# Substitutions in an antibody Fv against an HPt domain-containing protein

The starting design is an antibody Fv that sits on a mostly helical surface of an HPt domain-containing protein from Eubacteriales. Every structure, gain and loss described here is computed rather than measured.

Target sequence: MNQEIKEELSAAGVNMKEALERLMNNEMLLERLLIKFKADKNFEGLEKALGEQKYEEAFHCAHTLKGVAGNLGMEKLMEADIVVVEKLRSQNYDGIETDMEAVRNAYTSVMDVIQKIG

Starting design: VH: QVQLVQSGAEVKKPGASVKVSCKASGYTFTDYEIHWVRQAPGQGLEWMGRINPKSGATKYAPRLQDRVTMTRDTSTSTVYMELSSLRSEDTAVYYCARDSDYKSPDDTPFLYWGQGTTVTVSS VL: DVVMTQSPLSLPVTLGQPASISCKSSQSVSNYYGFLYLNWFQQRPGQSPRRLIYKASNRDSGVPDRFSGSGSGTDFTLKISRVEAEDVGVYYCMQEYYPPYTFGQGTRLEIK

Structure prediction before any mutation:
Amino acid sequence: MNQEIKEELSAAGVNMKEALERLMNNEMLLERLLIKFKADKNFEGLEKALGEQKYEEAFHCAHTLKGVAGNLGMEKLMEADIVVVEKLRSQNYDGIETDMEAVRNAYTSVMDVIQKIG
Amino acid sequence: QVQLVQSGAEVKKPGASVKVSCKASGYTFTDYEIHWVRQAPGQGLEWMGRINPKSGATKYAPRLQDRVTMTRDTSTSTVYMELSSLRSEDTAVYYCARDSDYKSPDDTPFLYWGQGTTVTVSS
Amino acid sequence: DVVMTQSPLSLPVTLGQPASISCKSSQSVSNYYGFLYLNWFQQRPGQSPRRLIYKASNRDSGVPDRFSGSGSGTDFTLKISRVEAEDVGVYYCMQEYYPPYTFGQGTRLEIK
């Protein structure tokens, strides 16, 4: 993964140092997992489930997305997603559409960079 | 320093109920789920369920859901587990345990444990 | 429910020698990315369980580096490179991928 892509990931809210540390500094593994993220369906599923008011399904998608984002060092996405996860967990949905805008923005930012990888 | 301190040992007759308490300290009580796990004499560990102390929402193991109730009191930072219609098979040590930090991607269960509460069910 | 099967159930070991404990799950506990939802716990005599390893291979803070976890798919291993007297106790694996969370039956480690 070249230095320009690493810089773009950082600008999109990825903590590259933490991401690598979680993977025993295995840069090749981090790159493979970022490529797998291209096909991740959890954000898409979260948006669909919320639009259909399927809150248990939405929680599953949001909680999975949080774990994936955190383990790949996507700090901005993880922090935005935590707000949604905790509202779904507490069954208090006030303001969740605004919170989803933050999730969407963070997701799109990191995904735009990831599309440039291999 | 995270602590989970449980209520004392109980001796019960079959058909009775028991309510075990778990008082939390050293962290923001409402930020973390509490699980209950039991261990029968000479046997392994069995997950009983969990409670979200912020909302009061619960999830129970299917095998126990007809008999177990978990509640909490946020003013005292305490969770409760009540098991009804006790049988001799319910003789066990009952543990409460806390999740990891919900802000962590490694939001995995059972990092901190209470000291355990022995419940003996005998006639 | 996912059944977790440990072997051996009793493990006598000479001080300073290695120990190895196997855990097999009845189905995969891996997500799409290959993250393994398998944990290891130690229970010393008269004490509450203590988590040692999470996600198959990650040591918790304060766990000695003589403990290591590995595995893939349905087969997992906990290794102790050199057994010390304080390692006496029962070791449990646990999966957290499919509710309800389920534990292995335990492996009792004893010093010969």

Numbering is sequential along each chain and follows no antibody scheme. Binder residues are marked VH or VL.

CDR-H3 occupies the middle of the site. VH Tyr102 rests on target Ile82 and Glu86 and makes a backbone hydrogen bond to target Lys66, while VH Pro105 lies against target Gly70 and Met78. VH Asp106 forms a salt bridge with target Arg22. VH Asp107 pairs with target Lys66 and Arg89 and hydrogen-bonds to target His63.

On one flank, VH Glu33 and Asn52 meet target Arg89, and VH Ser55 touches target Ser90. On the other, VL Tyr32, Tyr33 and Phe35 cover the patch around target Leu33 and Lys36. This design is the first reference, and each mutant is built from and compared with the reference current at the time.

## VH N52Q + A57D + Y102W

This mutant is a far poorer predicted binder. In the reference, VH Asn52 packs against target Arg89, VH Ala57 grazes the same arginine, and VH Tyr102 covers target Ile82 and Glu86. The substitutions lengthen an amide, add a charge and enlarge a ring. No reliable pose emerges, and the loss cannot be assigned to any one of them.

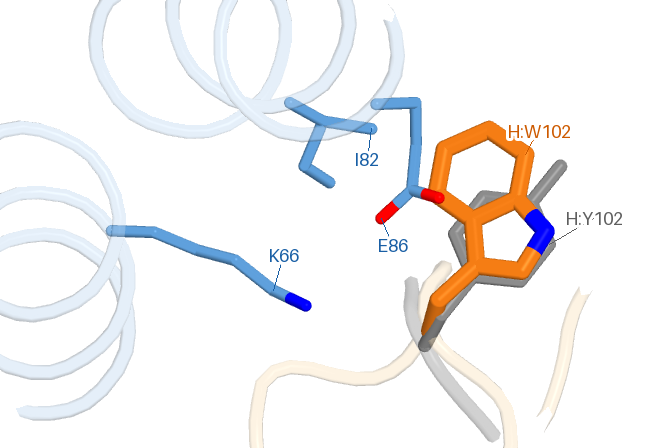
VH Y102W beside target Lys66, Ile82 and Glu86, with the old side chain gray, the new one orange and target residues blue. The close-ups each come from a single predicted structure, whose polar contacts are dashed; the description keeps to bonds found in a majority of the models.

## VL Y32Q

Glutamine here gives a poorer predicted binder. VL Tyr32 lies along target Lys36 and hydrogen-bonds with it. Glutamine can also make hydrogen bonds but has no ring to lay against the lysine, which may matter in this background. The mutant's placement is too uncertain to check that.

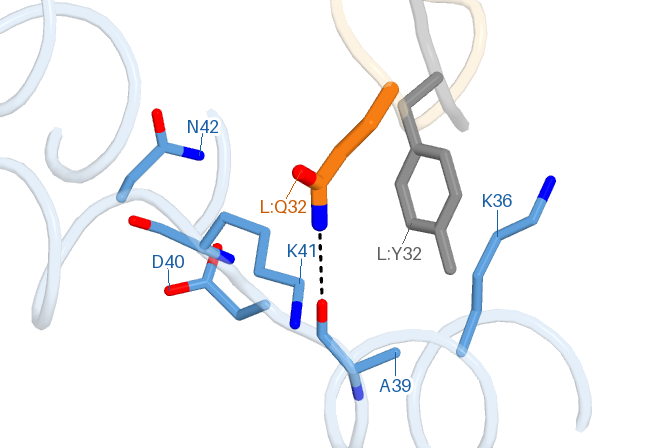
VL Y32Q with target Lys36, Asp40 and Lys41.

## VH P105Y + VH D106S + VL Y33F

The combination is a much poorer predicted binder. It puts a bulky ring where VH Pro105 fits against target Gly70, removes the charge that pairs with target Arg22, and deletes the VL Tyr33 hydroxyl, the likely partner of target Asp40. Each could plausibly cost something, but there is no trustworthy pose to show what happens.

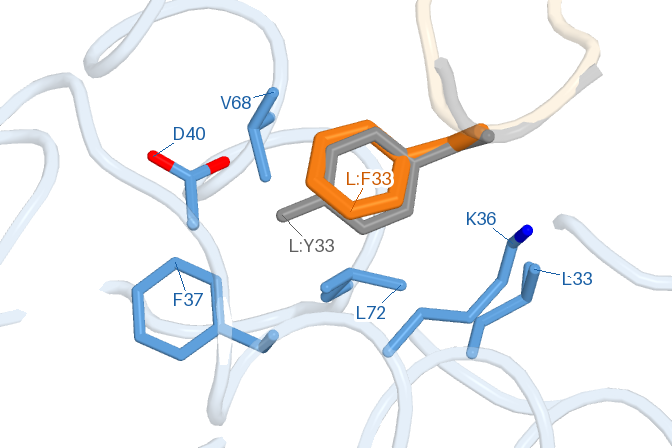
VL Y33F, laid onto the reference pose, among target Leu33, Lys36, Phe37, Asp40 and Val68.

## VH E33D + A57F + P105Y

These substitutions make a poorer predicted binder. VH Glu33 forms a salt bridge with target Arg89, which the shorter aspartate may struggle to reach. The other changes replace compact side chains with aromatics near target Arg89 and Gly70. Crowding is possible, though the complex is not modelled with enough confidence to say.

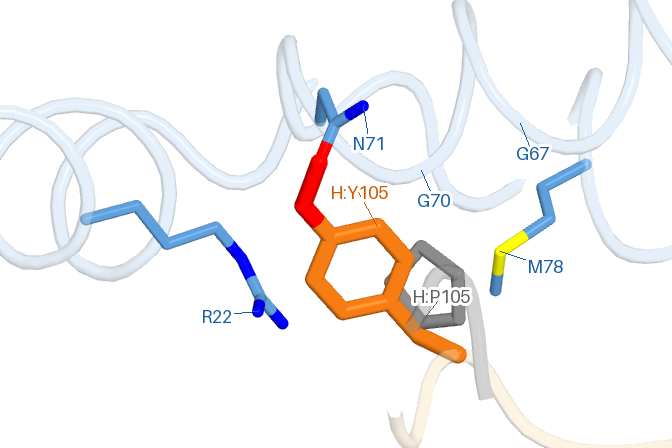
VH P105Y near target Arg22, Gly67, Gly70 and Met78.

## VH Y102W

On its own, this substitution yields a poorer predicted binder. VH Trp102 keeps the backbone hydrogen bond to target Lys66 and the contact with target Ile82, but loses tyrosine's packing against target Glu86. The larger ring apparently fits this surface less well.

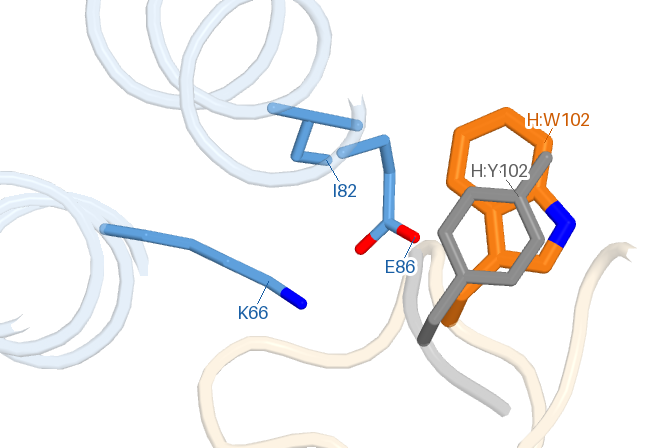
VH Y102W with target Lys66, Ile82 and Glu86.

## VH S55E

The glutamate mutant is a poorer predicted binder, so the starting design remains the reference. VH Ser55 sits against target Ser90, where a longer, charged side chain may be hard to accommodate. The new contacts cannot be read reliably.

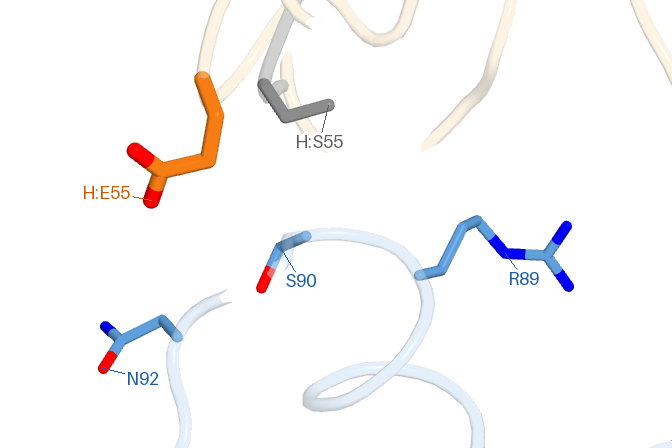
VH S55E near target Arg89, Ser90 and Asn92.

## VL Y33L

This mutant is a far better predicted binder and becomes the reference. VL Leu33 keeps contact with target Leu33, Lys36 and Val68 and reaches target Leu72, while giving up target Phe37 and Asp40.

Its neighbour VL Tyr32 takes over, packing against target Phe37 and hydrogen-bonding to target Asp40 at the cost of its hydrogen bonds with target Lys36. VH Asp99 also gains a salt bridge to target Arg89. A reasonable reading is that leucine suits the hydrophobic patch while the adjacent tyrosine serves its polar edge.

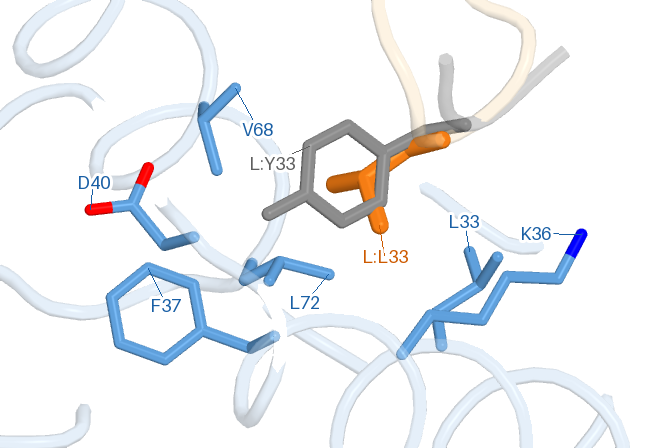
VL Y33L among target Leu33, Lys36, Phe37, Asp40, Val68 and Leu72.

## VH K103R

Arginine here makes a far poorer predicted binder. VH Lys103 only brushes target Met78 and Ile82, whereas VH Arg103 settles against that isoleucine. Elsewhere, VH Asn52 loses its contact with target Ser90, and VH Asp99 loses its salt bridge. Although the charge is conserved, fitting the broader guanidinium group may disturb neighbouring interactions.

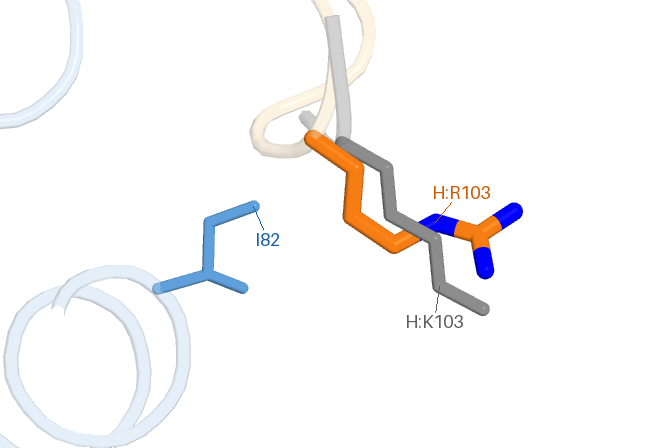
VH K103R beside target Ile82.

## VH N52H + VL Y32Q + VL L33Y

Together these give a better predicted binder, and all are carried into the new reference. VH His52 contacts target Arg89 as well as Ser90, where the asparagine meets only the serine. VL Tyr33 returns to its original contacts, including the hydrogen bond to target Asp40. VL Gln32 gives up the tyrosine's packing and its bond to that aspartate, and makes a backbone hydrogen bond to target Lys36.

This sequence differs from the earlier VL Y32Q mutant only by VH N52H. That points to histidine as useful in this setting, perhaps because its flat ring offers more packing surface.

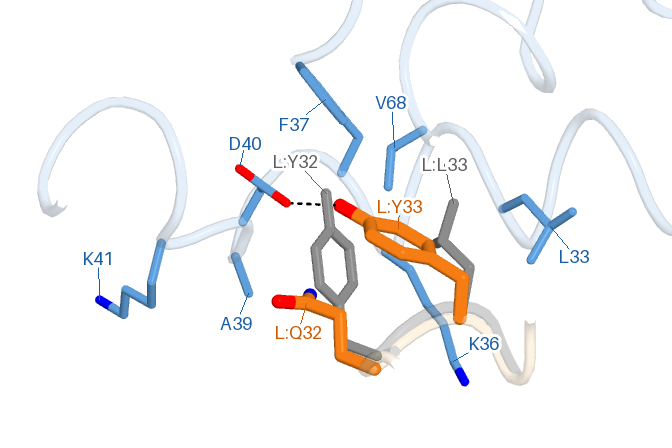
VL L33Y + Y32Q with target Leu33, Lys36, Phe37, Asp40, Lys41 and Val68.

## VH K59T

The threonine mutant is a better predicted binder and takes over as the reference. VH Lys59 forms a salt bridge with target Glu56, while VH Thr59 merely skims target Gln91. VH Ser55 regains target Ser90, VH Tyr102 shifts from target Ile82 to Arg89, and VH Asp99 loses its salt bridge to that arginine.

The contacts do not clearly explain the gain. Exposed salt bridges often contribute little, and the shorter side chain may let the heavy chain seat more comfortably.

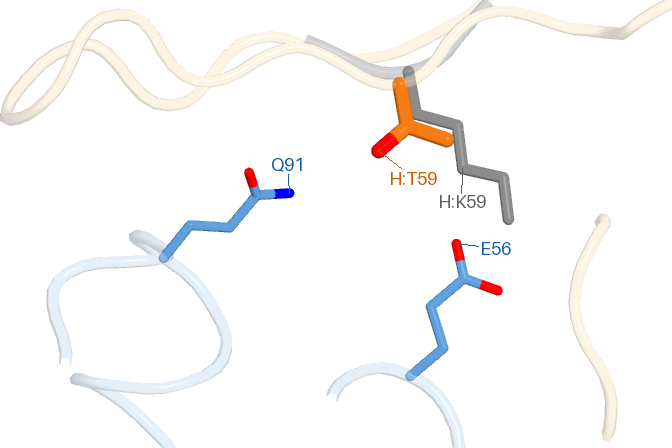
VH K59T with target Glu56 and Gln91.

## VH A57F + VH P105G + VL Y97F

This set produces a much poorer predicted binder. VH Phe57 contacts target Gln91, as alanine does. VH Pro105 nestles against target Arg22, Gly67, Gly70 and Met78, but glycine makes only glancing contact and probably loosens the loop. VL Phe97 loses the packing and backbone hydrogen bond that tyrosine makes with target His60.

VH Arg50 and Asp106 also lose hydrogen bonds, and VH Asp107 comes close to the like charge of target Glu86. With simultaneous changes, the cause stays unresolved.

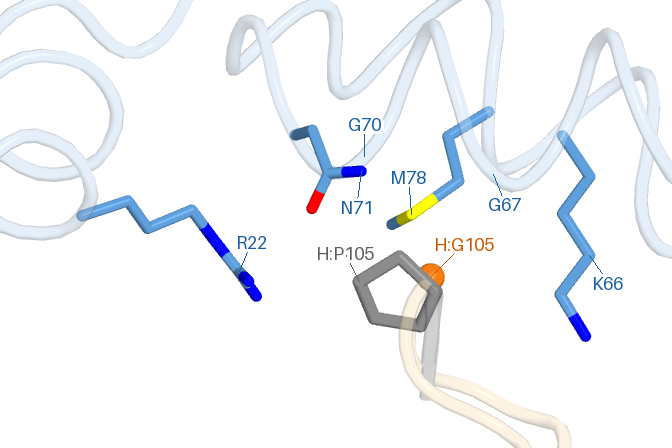
VH P105G near target Arg22, Gly67, Gly70 and Met78.

## VL Q32Y

Restoring tyrosine gives a far poorer predicted binder. VL Gln32 hydrogen-bonds to the backbone of target Lys41, a link that tyrosine trades for closer engagement with target Lys36. CDR-H3 changes too: VH Tyr102 moves from target Arg89 to Ile82, VH Pro105 leaves target Gly67, and VH Asp106 loses its hydrogen bond to target Asn71.

Tyrosine beats glutamine in the starting design, so the preference seems to depend on the background, which now includes VH His52 and Thr59.

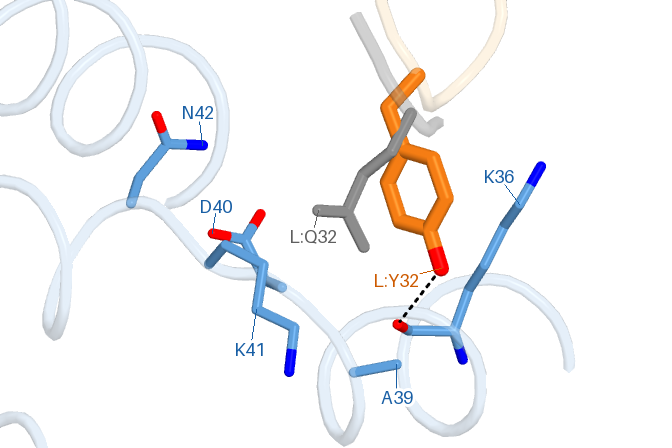
VL Q32Y with target Lys36, Asp40 and Lys41.

## VH P105A

The alanine mutant is a far poorer predicted binder. Of proline's contacts, VH Ala105 retains only target Gly70. VH Asp106 loses its bond to target Asn71, and VH Asp107 no longer packs against target His63. This isolates the proline and suggests that its ring both fills the surface and holds the following aspartates in position.

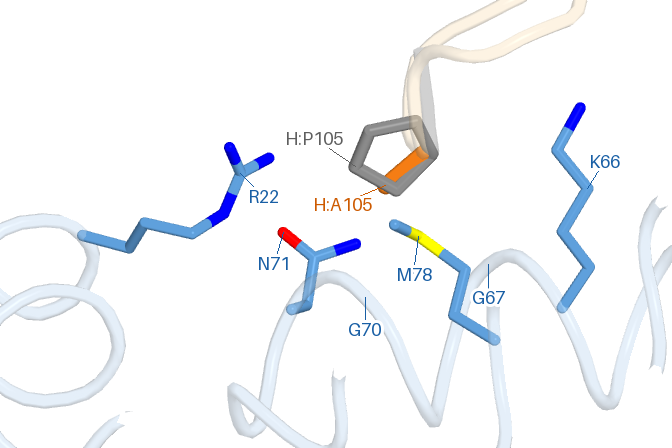
VH P105A near target Arg22, Gly67, Gly70, Asn71 and Met78.

## VL Q32R

With arginine, the design is a much poorer predicted binder. VL Gln32 is a neutral hydrogen-bonding partner for target Lys36 and Lys41. A longer, positive side chain could be repelled by these lysines, although no dependable pose is available to support the idea.

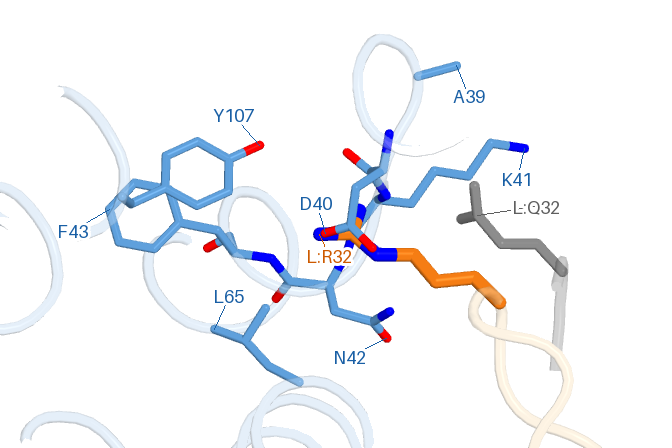
VL Q32R, laid onto the reference pose, near target Asp40, Lys41, Asn42 and Phe43.

## VH Y102K

Lysine at this position makes a far poorer predicted binder. It keeps the backbone hydrogen bond to target Lys66 and the contact with target Glu86, but loses tyrosine's packing against target Arg89. VH Pro105 and Asp107 also lose some packing. New contacts elsewhere, including a salt bridge from VH Asp99 to target Arg89, evidently do not compensate. A neutral ring probably suits the space beside target Lys66 and Arg89 better than another positive charge.

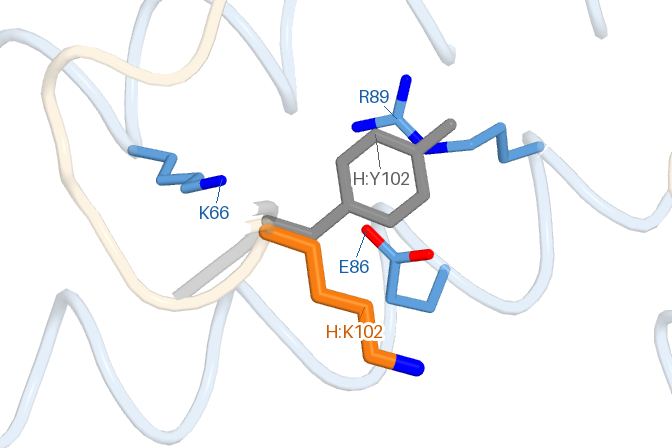
VH Y102K with target Lys66, Glu86 and Arg89.

## VH P105G + VL Q32Y + VL Y97L

This mutant is a far poorer predicted binder. It removes the proline ring, the glutamine that reaches target Lys41, and the aromatic that rests on target His60. Its position on the target is uncertain. VL Q32Y is already costly alone in this reference, and the share of the other substitutions is unknown.

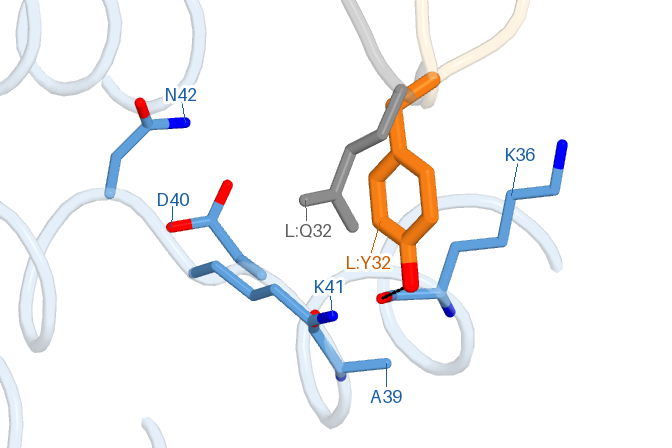
VL Q32Y beside target Lys36, Ala39, Asp40, Lys41 and Asn42.

## The best design and what the target wants

The best design is the reference reached with VH K59T. It differs from the start by VH N52H + VH K59T + VL Y32Q and is a far better predicted binder, with a confidently modelled interface.

Final design: VH: QVQLVQSGAEVKKPGASVKVSCKASGYTFTDYEIHWVRQAPGQGLEWMGRIHPKSGATTYAPRLQDRVTMTRDTSTSTVYMELSSLRSEDTAVYYCARDSDYKSPDDTPFLYWGQGTTVTVSS VL: DVVMTQSPLSLPVTLGQPASISCKSSQSVSNQYGFLYLNWFQQRPGQSPRRLIYKASNRDSGVPDRFSGSGSGTDFTLKISRVEAEDVGVYYCMQEYYPPYTFGQGTRLEIK

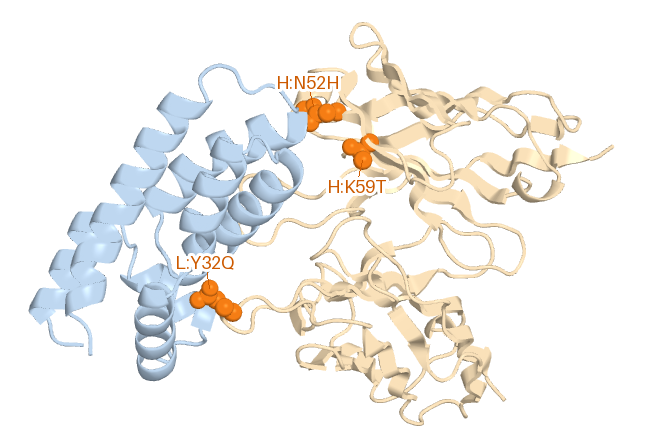
The whole final complex, with the target pale blue, the binder pale orange and side chains that differ from the start as orange spheres.

In CDR-H3, the predictions favor tyrosine at VH 102 against target Glu86 and Arg89, lysine over arginine at VH 103, and compact, rigid proline at VH 105 over target Gly67 and Gly70. Acidic side chains at VH 33, 106 and 107 complement target Arg22, Lys66 and Arg89, and VL Tyr97 and Tyr98 cover target His60. Those roles rest mainly on modelled contacts, since none of these residues is changed alone.

In CDR-H2, they favor histidine at VH 52 beside target Arg89 and Ser90, with small, neutral side chains at VH 55 and 59. In CDR-L1, they favor hydrophobic bulk at VL 33 against target Leu33 and Val68, with a tyrosine available for target Asp40. VL Leu33 with Tyr32 offers this, as does VL Tyr33 with Gln32 in the final heavy-chain background, so these positions are best judged together and in context.

The predictions argue against tryptophan or lysine at VH 102, replacing VH Pro105, glutamate at VH 55, and arginine at VL 32 next to the target's lysines.